Interviewer: The target is a carrier domain-containing protein from Pseudomonadota.

Its sequence: MNDIEERLYALLIQEIPVSREGLTRDTTLEEIGLDSLATIEFMFQIEDQLGIRFDQTGTPPKTLGDVFDEVHAKLAEA

The starting antibody Fv: VH: QVQLVQSGAEVKKPGASVKVSCKAFGYTFTRHVLHWVRQAPGQGLEWVGWIILRRGMTNYAQKFQGRVTMTRDTSISTAYMELSRLRSDDTAVYYCARLHIFFGYTDIWGQGTMVTVSS VL: DIQMTQSPSSVSASVGDRVTIACRASESSSKFLNWYQQRPGKAPQLLIYAITILESGVPSRFSGSGSGTDFTLTINSLQPEDFATYYCQQVIDFLYTFGGGTKLEIK

Co-folded model of the target and the binder:
Amino acid sequence: MNDIEERLYALLIQEIPVSREGLTRDTTLEEIGLDSLATIEFMFQIEDQLGIRFDQTGTPPKTLGDVFDEVHAKLAEA
Amino acid sequence: QVQLVQSGAEVKKPGASVKVSCKAFGYTFTRHVLHWVRQAPGQGLEWVGWIILRRGMTNYAQKFQGRVTMTRDTSISTAYMELSRLRSDDTAVYYCARLHIFFGYTDIWGQGTMVTVSS
Amino acid sequence: DIQMTQSPSSVSASVGDRVTIACRASESSSKFLNWYQQRPGKAPQLLIYAITILESGVPSRFSGSGSGTDFTLTINSLQPEDFATYYCQQVIDFLYTFGGGTKLEIK
């Protein structure tokens, strides 16, 4: 599962002008400048890269850890 | 080079519809959000809506709900905005523009499409 | 709903003058405020993003400042090419809002 999370960090820094250093699961989406639209696009990119589909009716994520937990949950359904 | 190229000017009668196209060059079309902004003659900029090109998900300004439809054809890197039940106050230049997701600014603008609605 | 109020709506100034344009948002946002310049007959162009950051190629006589709901564009030592209309812009809750514009005219 660490390999998956490192892939997700790599995907994030491709799209957002932040460095990998200092990012953790506790990092909030707000503190790195991801608003609701940017978050939706990031999650769509994850879906395409991993072949999963998120449930769009749930509580919006607040941290990178929240996003990663949803990814783990969706991958476990396979 | 990165650019957005829009379809040509349109003249329409009230009650008609118009569909403006916006073709992207020089970047990966589906990795971005596009929005449409219009400007009536002598007036300011007015946001119409955006489309997330990866999925075709849209959001429209309240003023245009029910009259605007934004679509895209990813196979030709082209976005469309259709505005129905045209009125004379829909006369404007319509721009497509690329949204920078992180900062929320618009870095690439199409050349604009003049839509004239006259009786 | 979100509203952006620009003041003044127009200003007359001379080459070499310092001009300040204000933008006030009806709500505070987590997104940054952006400024655009539009010359007559042309599409708008990005001038400043994230409140203070100049887009590539923008002269240093332009500066942005502000926080919360109150923002300012300043042009030091106006040049002939600076006579244009200026728009502020912000995003709140998926909604993109432009200010009404400030027309800067040569006097």

Designer: Every structure and binding effect here is a computed estimate, with no experiment behind it.

Interviewer: Numbering sequentially along each chain, what does light lysine 31 to phenylalanine do?

Designer: It is a predicted loss. The lysine rests against target Asp35, and the candidate has no reliable pose to compare. An aromatic ring may suit that acidic neighbor less than a positive charge does.

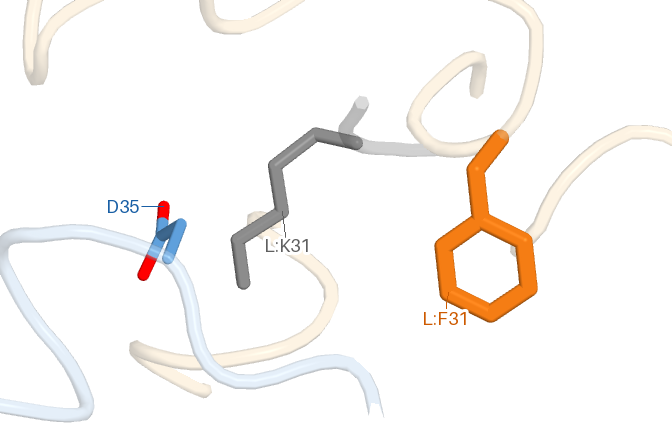
Light lysine 31 (gray) to phenylalanine (orange), overlaid on the earlier pose beside target Asp35 (blue). Each close-up shows one of several predicted models, with close polar atoms joined by dashes; the text follows the consensus of the predictions, so the two can differ.

Interviewer: And heavy arginine 55 to histidine?

Designer: Binding is far less likely, by the model. The arginine forms salt bridges with target Glu47 and Asp48, lies against Phe44 and hydrogen-bonds to its backbone, despite the like charge of target Arg53 nearby. Histidine cannot be placed confidently, but it is probably too short and too weakly charged to substitute.

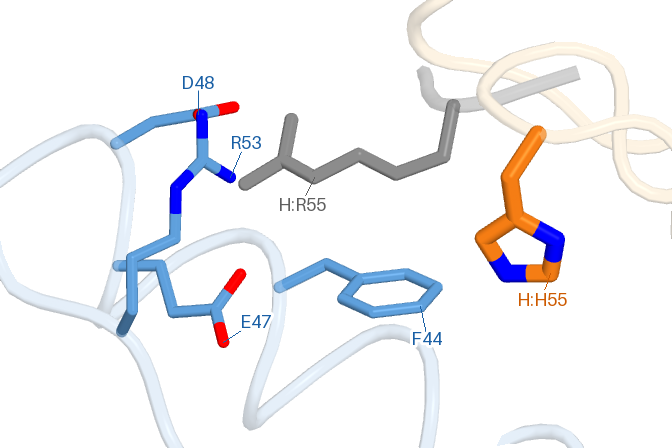
Heavy arginine 55 to histidine, with target Phe44, Glu47, Asp48 and Arg53.

Interviewer: What about heavy phenylalanine 102 to glycine?

Designer: A predicted gain makes this the incumbent, the design that subsequent replacements build on. The ring covers target Ile16, Pro17, Ile32 and Gly33, a patch glycine only grazes. However, heavy His100 gains contact with target Ile16 and a hydrogen bond to the Glu15 backbone. Heavy Val33 also reaches target Glu41, while heavy Met57 leaves target Ile40. Glycine may let the loop settle differently.

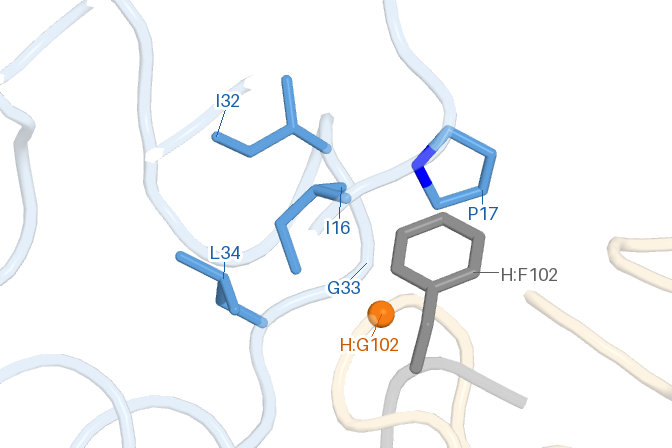
Heavy phenylalanine 102 to glycine, with target Ile16, Pro17, Ile32 and Gly33.

Interviewer: Then heavy glycine 102 to methionine?

Designer: That candidate is less likely to bind, by the model. Methionine regains target Ile16 and Pro17, but the new contacts of heavy His100 and Val33 disappear. Filling this spot seems to cost its neighbors, and glycine stays.

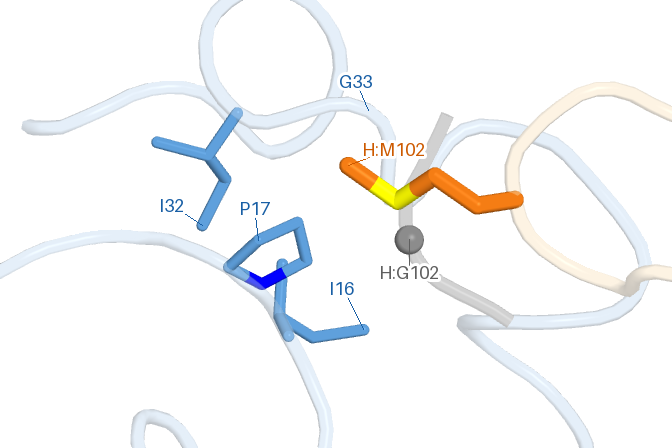
Heavy glycine 102 to methionine, near target Ile16 and Pro17.

Interviewer: How does heavy histidine 100 to arginine fare?

Designer: The prediction is about level, so histidine remains. It contacts target Ile16 and Pro17 and bonds to the Glu15 backbone, whereas arginine merely brushes Glu15. The contacts don't explain why this costs so little.

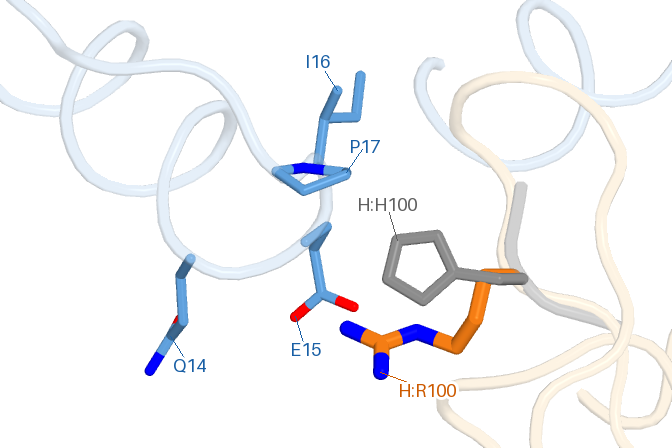
Heavy histidine 100 to arginine, with target Glu15, Ile16 and Pro17.

Interviewer: What about reversing a charge, heavy arginine 31 to aspartate?

Designer: Predicted binding hardly changes, and the incumbent stands. The salt bridge to target Glu15 gives way to faint contact with Glu41 and Gln45, suggesting that this bridge contributes little.

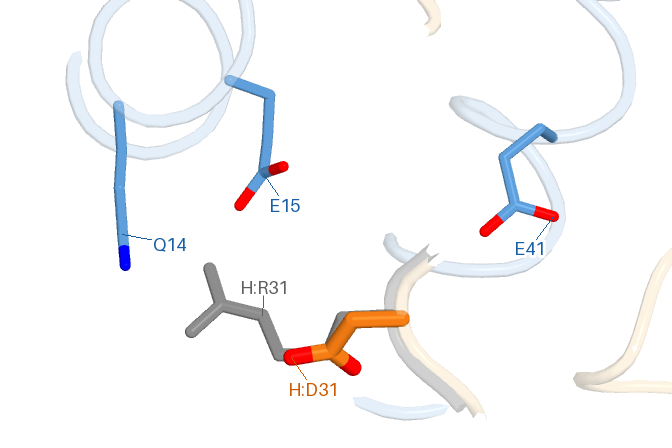
Heavy arginine 31 to aspartate, with target Gln14, Glu15 and Glu41.

Interviewer: And heavy tryptophan 50 to isoleucine together with heavy glycine 102 to glutamine?

Designer: The pair brings a large predicted loss. In the incumbent, the tryptophan lies against target Leu37 and the glycine skims Ile16, Pro17 and Gly33. The candidate has no dependable pose. Less cover for Leu37 or a crowded loop could be responsible, but the effects cannot be separated.

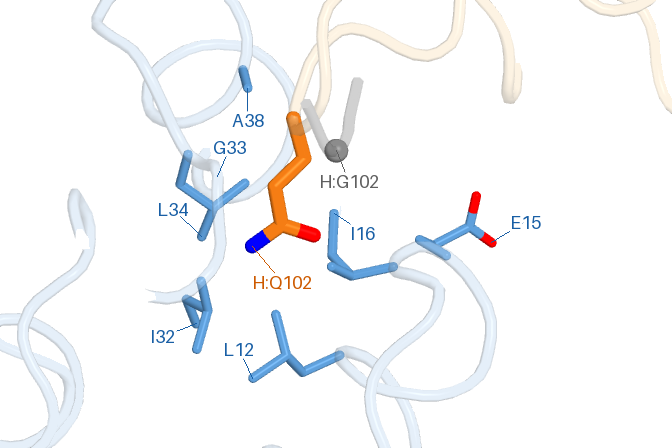
Heavy glycine 102 to glutamine, overlaid on the earlier pose near target Ile16, Ile32 and Gly33.

Interviewer: What happens with light tyrosine 96 to arginine?

Designer: It is more likely to bind, by the model, and becomes the incumbent. Arginine keeps the tyrosine's contact with target Leu37 and adds a salt bridge to Asp35. Its hydrocarbon stem and charged tip appear to suit a hydrophobic residue beside an acid. Other contacts shift too: heavy Ile52 gains target Ile40, and heavy Ile101 trades target Glu41 for Leu34.

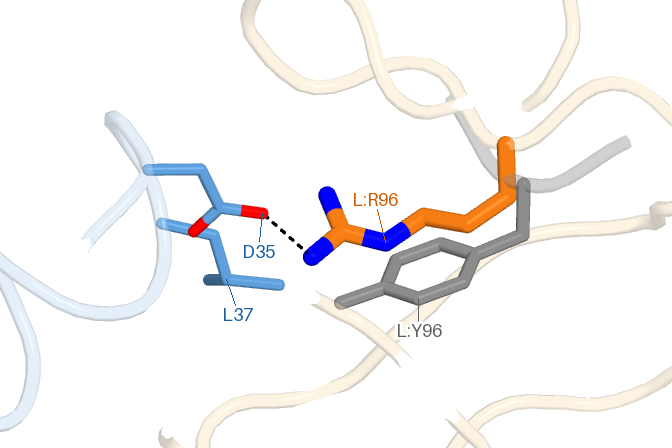
Light tyrosine 96 to arginine, with target Asp35 and Leu37.

Interviewer: Heavy valine 33 to alanine?

Designer: Neither gain nor loss is predicted, so valine stays. Its packing against target Leu37 and Glu41 is exchanged for a backbone hydrogen bond to Glu41, while heavy Arg54 loses its bridge to that acid. These changes may roughly cancel.

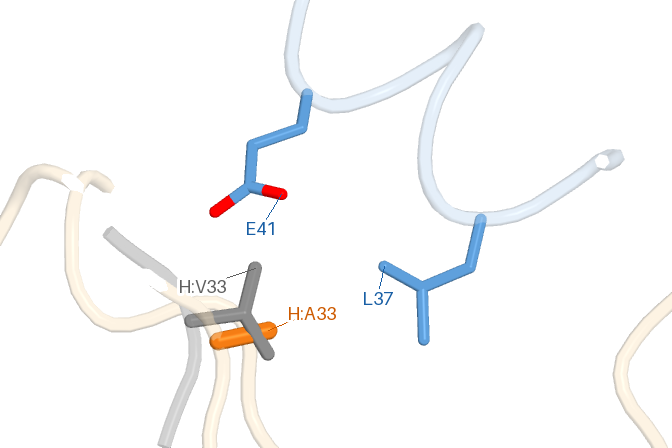
Heavy valine 33 to alanine, with target Leu37 and Glu41.

Interviewer: How about heavy arginine 54 to lysine with heavy isoleucine 101 to arginine?

Designer: Together they give a predicted loss. Heavy 101 goes from nestling against target Glu15, Ile16, Leu34 and Ala38 to forming salt bridges with Glu15 and Glu41. At heavy 54, lysine keeps the bridge to target Asp48 but drops the one to Glu41, along with Phe44 and Gln45. That may outweigh the new bridges, though neither replacement is isolated.

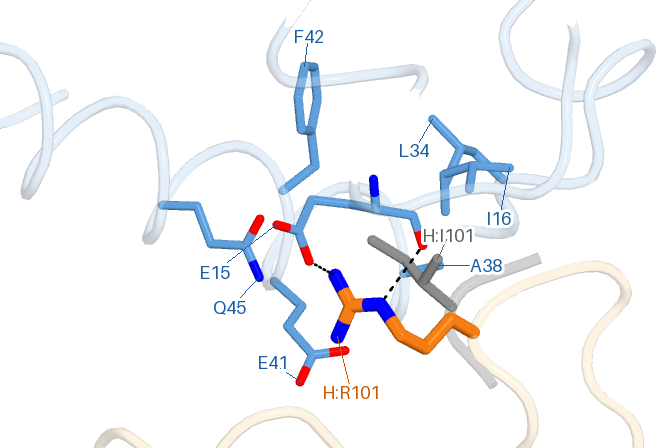
Heavy isoleucine 101 to arginine, with target Glu15, Ile16, Leu34, Ala38 and Glu41.

Interviewer: What does light arginine 96 to methionine do?

Designer: By the model, it makes binding far less likely. Methionine holds no stable contact with the target, giving up both Asp35 and Leu37. A flexible, uncharged chain apparently offers neither arginine's charge pairing nor the packing of the earlier tyrosine.

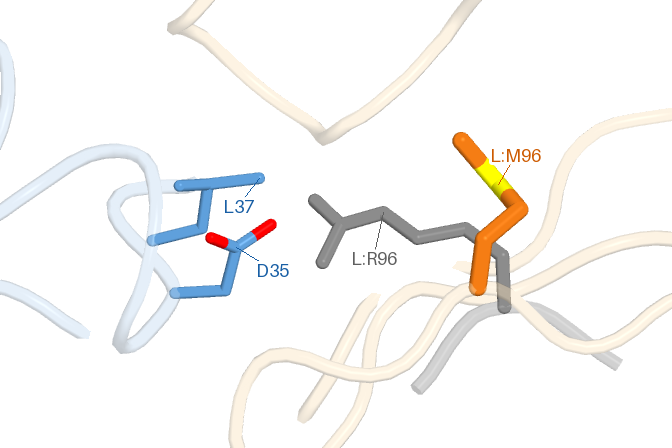
Light arginine 96 to methionine, with target Asp35 and Leu37.

Interviewer: And heavy arginine 54 to histidine, alone?

Designer: This is a predicted loss. Histidine still touches target Phe44 and hydrogen-bonds to Asp48, but the salt bridges to Glu41 and Asp48 and the Gln45 contact are gone. Reach and charge both seem useful along this acidic helix.

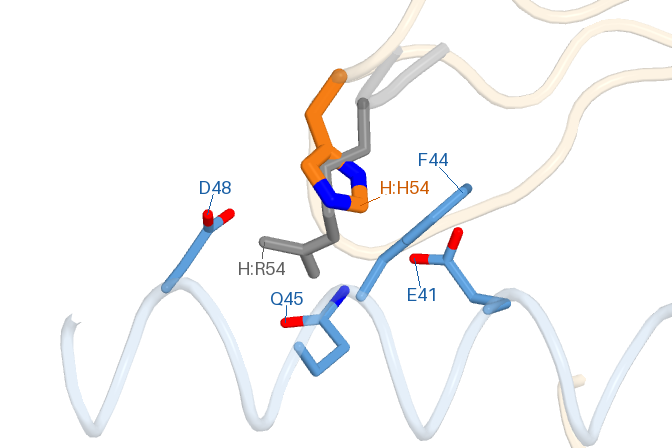
Heavy arginine 54 to histidine, with target Glu41, Phe44, Gln45 and Asp48.

Interviewer: What of heavy isoleucine 52 to lysine plus light phenylalanine 94 to glutamine?

Designer: The predicted loss is large. The isoleucine sits against target Leu37, Ile40 and Phe44, and the phenylalanine against Ser36, Leu37 and Ile40. No trustworthy pose emerges for the candidate. Polar groups probably fit this largely hydrophobic face poorly, but the blame could lie with either or both.

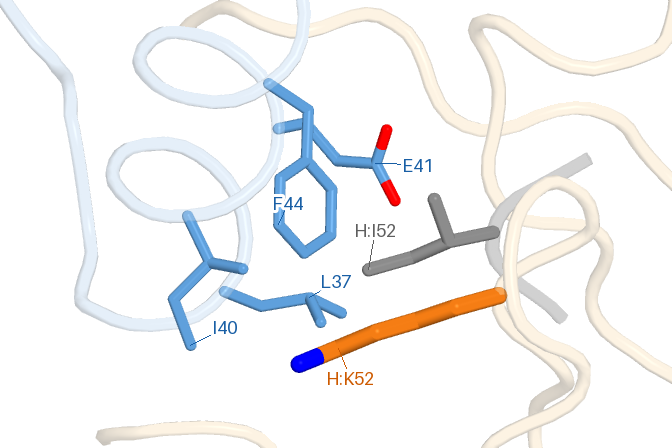
Heavy isoleucine 52 to lysine, with target Leu37, Ile40, Glu41 and Phe44.

Interviewer: How about heavy isoleucine 101 to arginine with heavy glycine 102 to tyrosine?

Designer: That is a predicted gain, and both enter the incumbent. Arginine retains the isoleucine's contacts with target Glu15, Ile16, Leu34 and Ala38, adding Phe42, a salt bridge to Glu41 and a hydrogen bond to Gln45. Tyrosine covers target Ile16, Pro17, Ile32 and Gly33, where glycine only grazes Gly33. The credit belongs to the pair. Since glycine outranks phenylalanine and methionine in an earlier setting, the value of bulk at heavy 102 may depend on its neighbors.

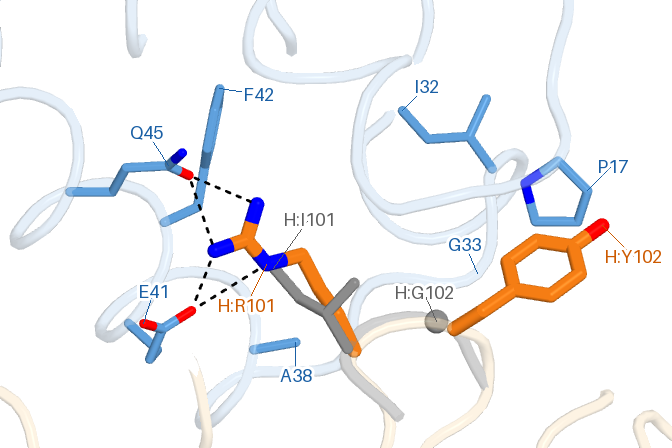
Heavy isoleucine 101 to arginine and glycine 102 to tyrosine, with target Pro17, Ile32, Glu41, Phe42 and Gln45.

Interviewer: Then heavy arginine 101 to lysine?

Designer: It is about as likely to bind, by the model, so arginine is kept. Lysine lets go of target Ile16, Leu34 and Gln45, but keeps the Glu41 bridge and adds one to Glu15. Either long, positive side chain seems to serve.

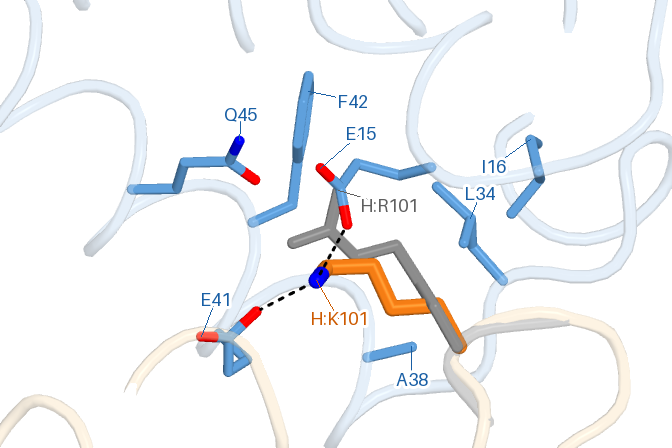
Heavy arginine 101 to lysine, with target Glu15, Ala38, Glu41 and Phe42.

Interviewer: And heavy arginine 31 to serine with light phenylalanine 94 to proline?

Designer: A large predicted loss follows. Serine gives up the bridge to target Glu15, while proline abandons Leu37 and Ile40 and scarcely reaches Ser36. Heavy Arg101 also bridges to target Glu15 but loses Ile16, Leu34 and Ala38. The earlier tolerance of aspartate at heavy 31 casts suspicion on the proline, without proving it responsible.

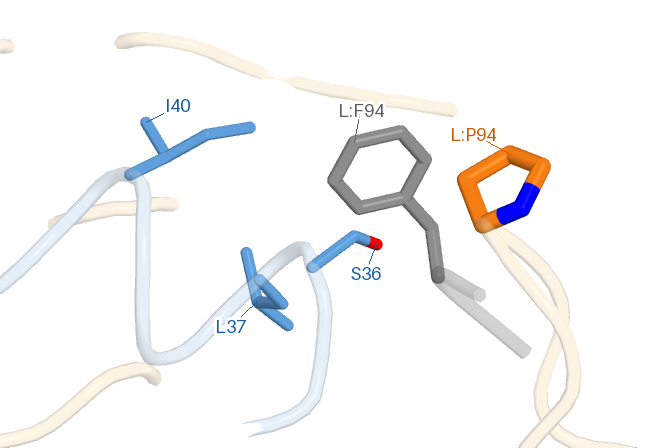
Light phenylalanine 94 to proline, with target Ser36, Leu37 and Ile40.

Interviewer: What about heavy valine 33 to phenylalanine with heavy phenylalanine 103 to threonine?

Designer: The model makes this candidate far less likely to bind. The new ring keeps target Leu37 and Glu41 and adds Ala38, and threonine preserves the backbone hydrogen bond with target Gly33. Heavy Arg101 loses target Phe42, which might reflect crowding, but the contacts don't account for so large a drop.

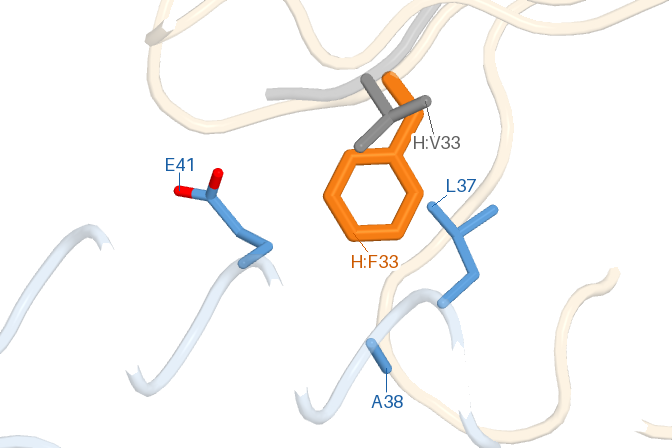
Heavy valine 33 to phenylalanine, with target Leu37, Ala38 and Glu41.

Interviewer: And light aspartate 93 to leucine?

Designer: The prediction is essentially unchanged, and aspartate stays. Either residue only skims target Asp35, Ser36 and Leu37, probably too lightly for its chemistry to matter.

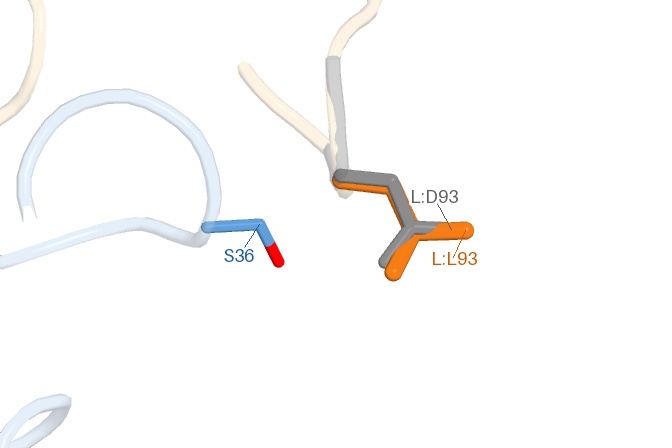
Light aspartate 93 to leucine, beside target Ser36.

Interviewer: Which candidate ranks best overall?

Designer: The incumbent carrying light Arg96, heavy Arg101 and heavy Tyr102. By the model, it is far more likely to bind than the start, and its interface is confidently predicted.

Its sequence: VH: QVQLVQSGAEVKKPGASVKVSCKAFGYTFTRHVLHWVRQAPGQGLEWVGWIILRRGMTNYAQKFQGRVTMTRDTSISTAYMELSRLRSDDTAVYYCARLHRYFGYTDIWGQGTMVTVSS VL: DIQMTQSPSSVSASVGDRVTIACRASESSSKFLNWYQQRPGKAPQLLIYAITILESGVPSRFSGSGSGTDFTLTINSLQPEDFATYYCQQVIDFLRTFGGGTKLEIK

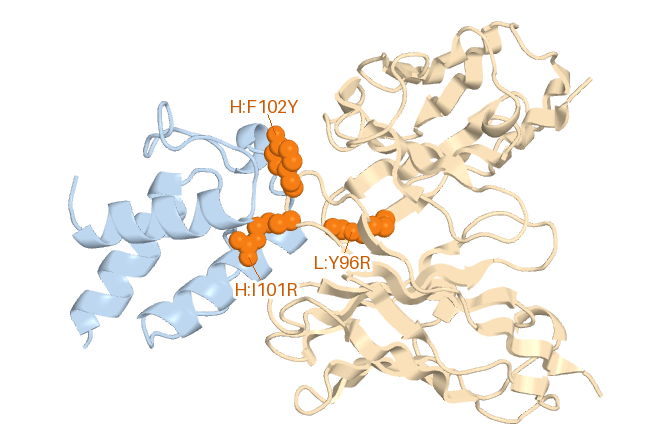
The whole final complex, with the target pale blue, the binder pale orange and side chains that differ from the start as orange spheres.

Interviewer: So what does this target want from a binder?

Designer: The predictions favor a hydrophobic center bordered by long, positive side chains. Heavy Trp50 and Ile52 and light Phe94 cover the target's Leu37, Ile40 and Phe44 face, although the evidence for each comes from paired replacements. Around them, heavy Arg54 and Arg55 engage target Glu41, Glu47 and Asp48, and light Arg96 pairs with target Asp35. Arginine or lysine at heavy 101 reaches target Glu41, alongside heavy Tyr102 on the target's Ile16 and Pro17 patch.

They disfavor histidine at heavy 54 or 55, methionine at light 96, phenylalanine at light 31, and combinations that shrink the central hydrophobic residues or make them polar. Heavy Phe33 with Thr103 is also a pairing to avoid. Heavy 31 and 100 and light 93 look more tolerant, while heavy 102 is best judged together with the rest of its loop.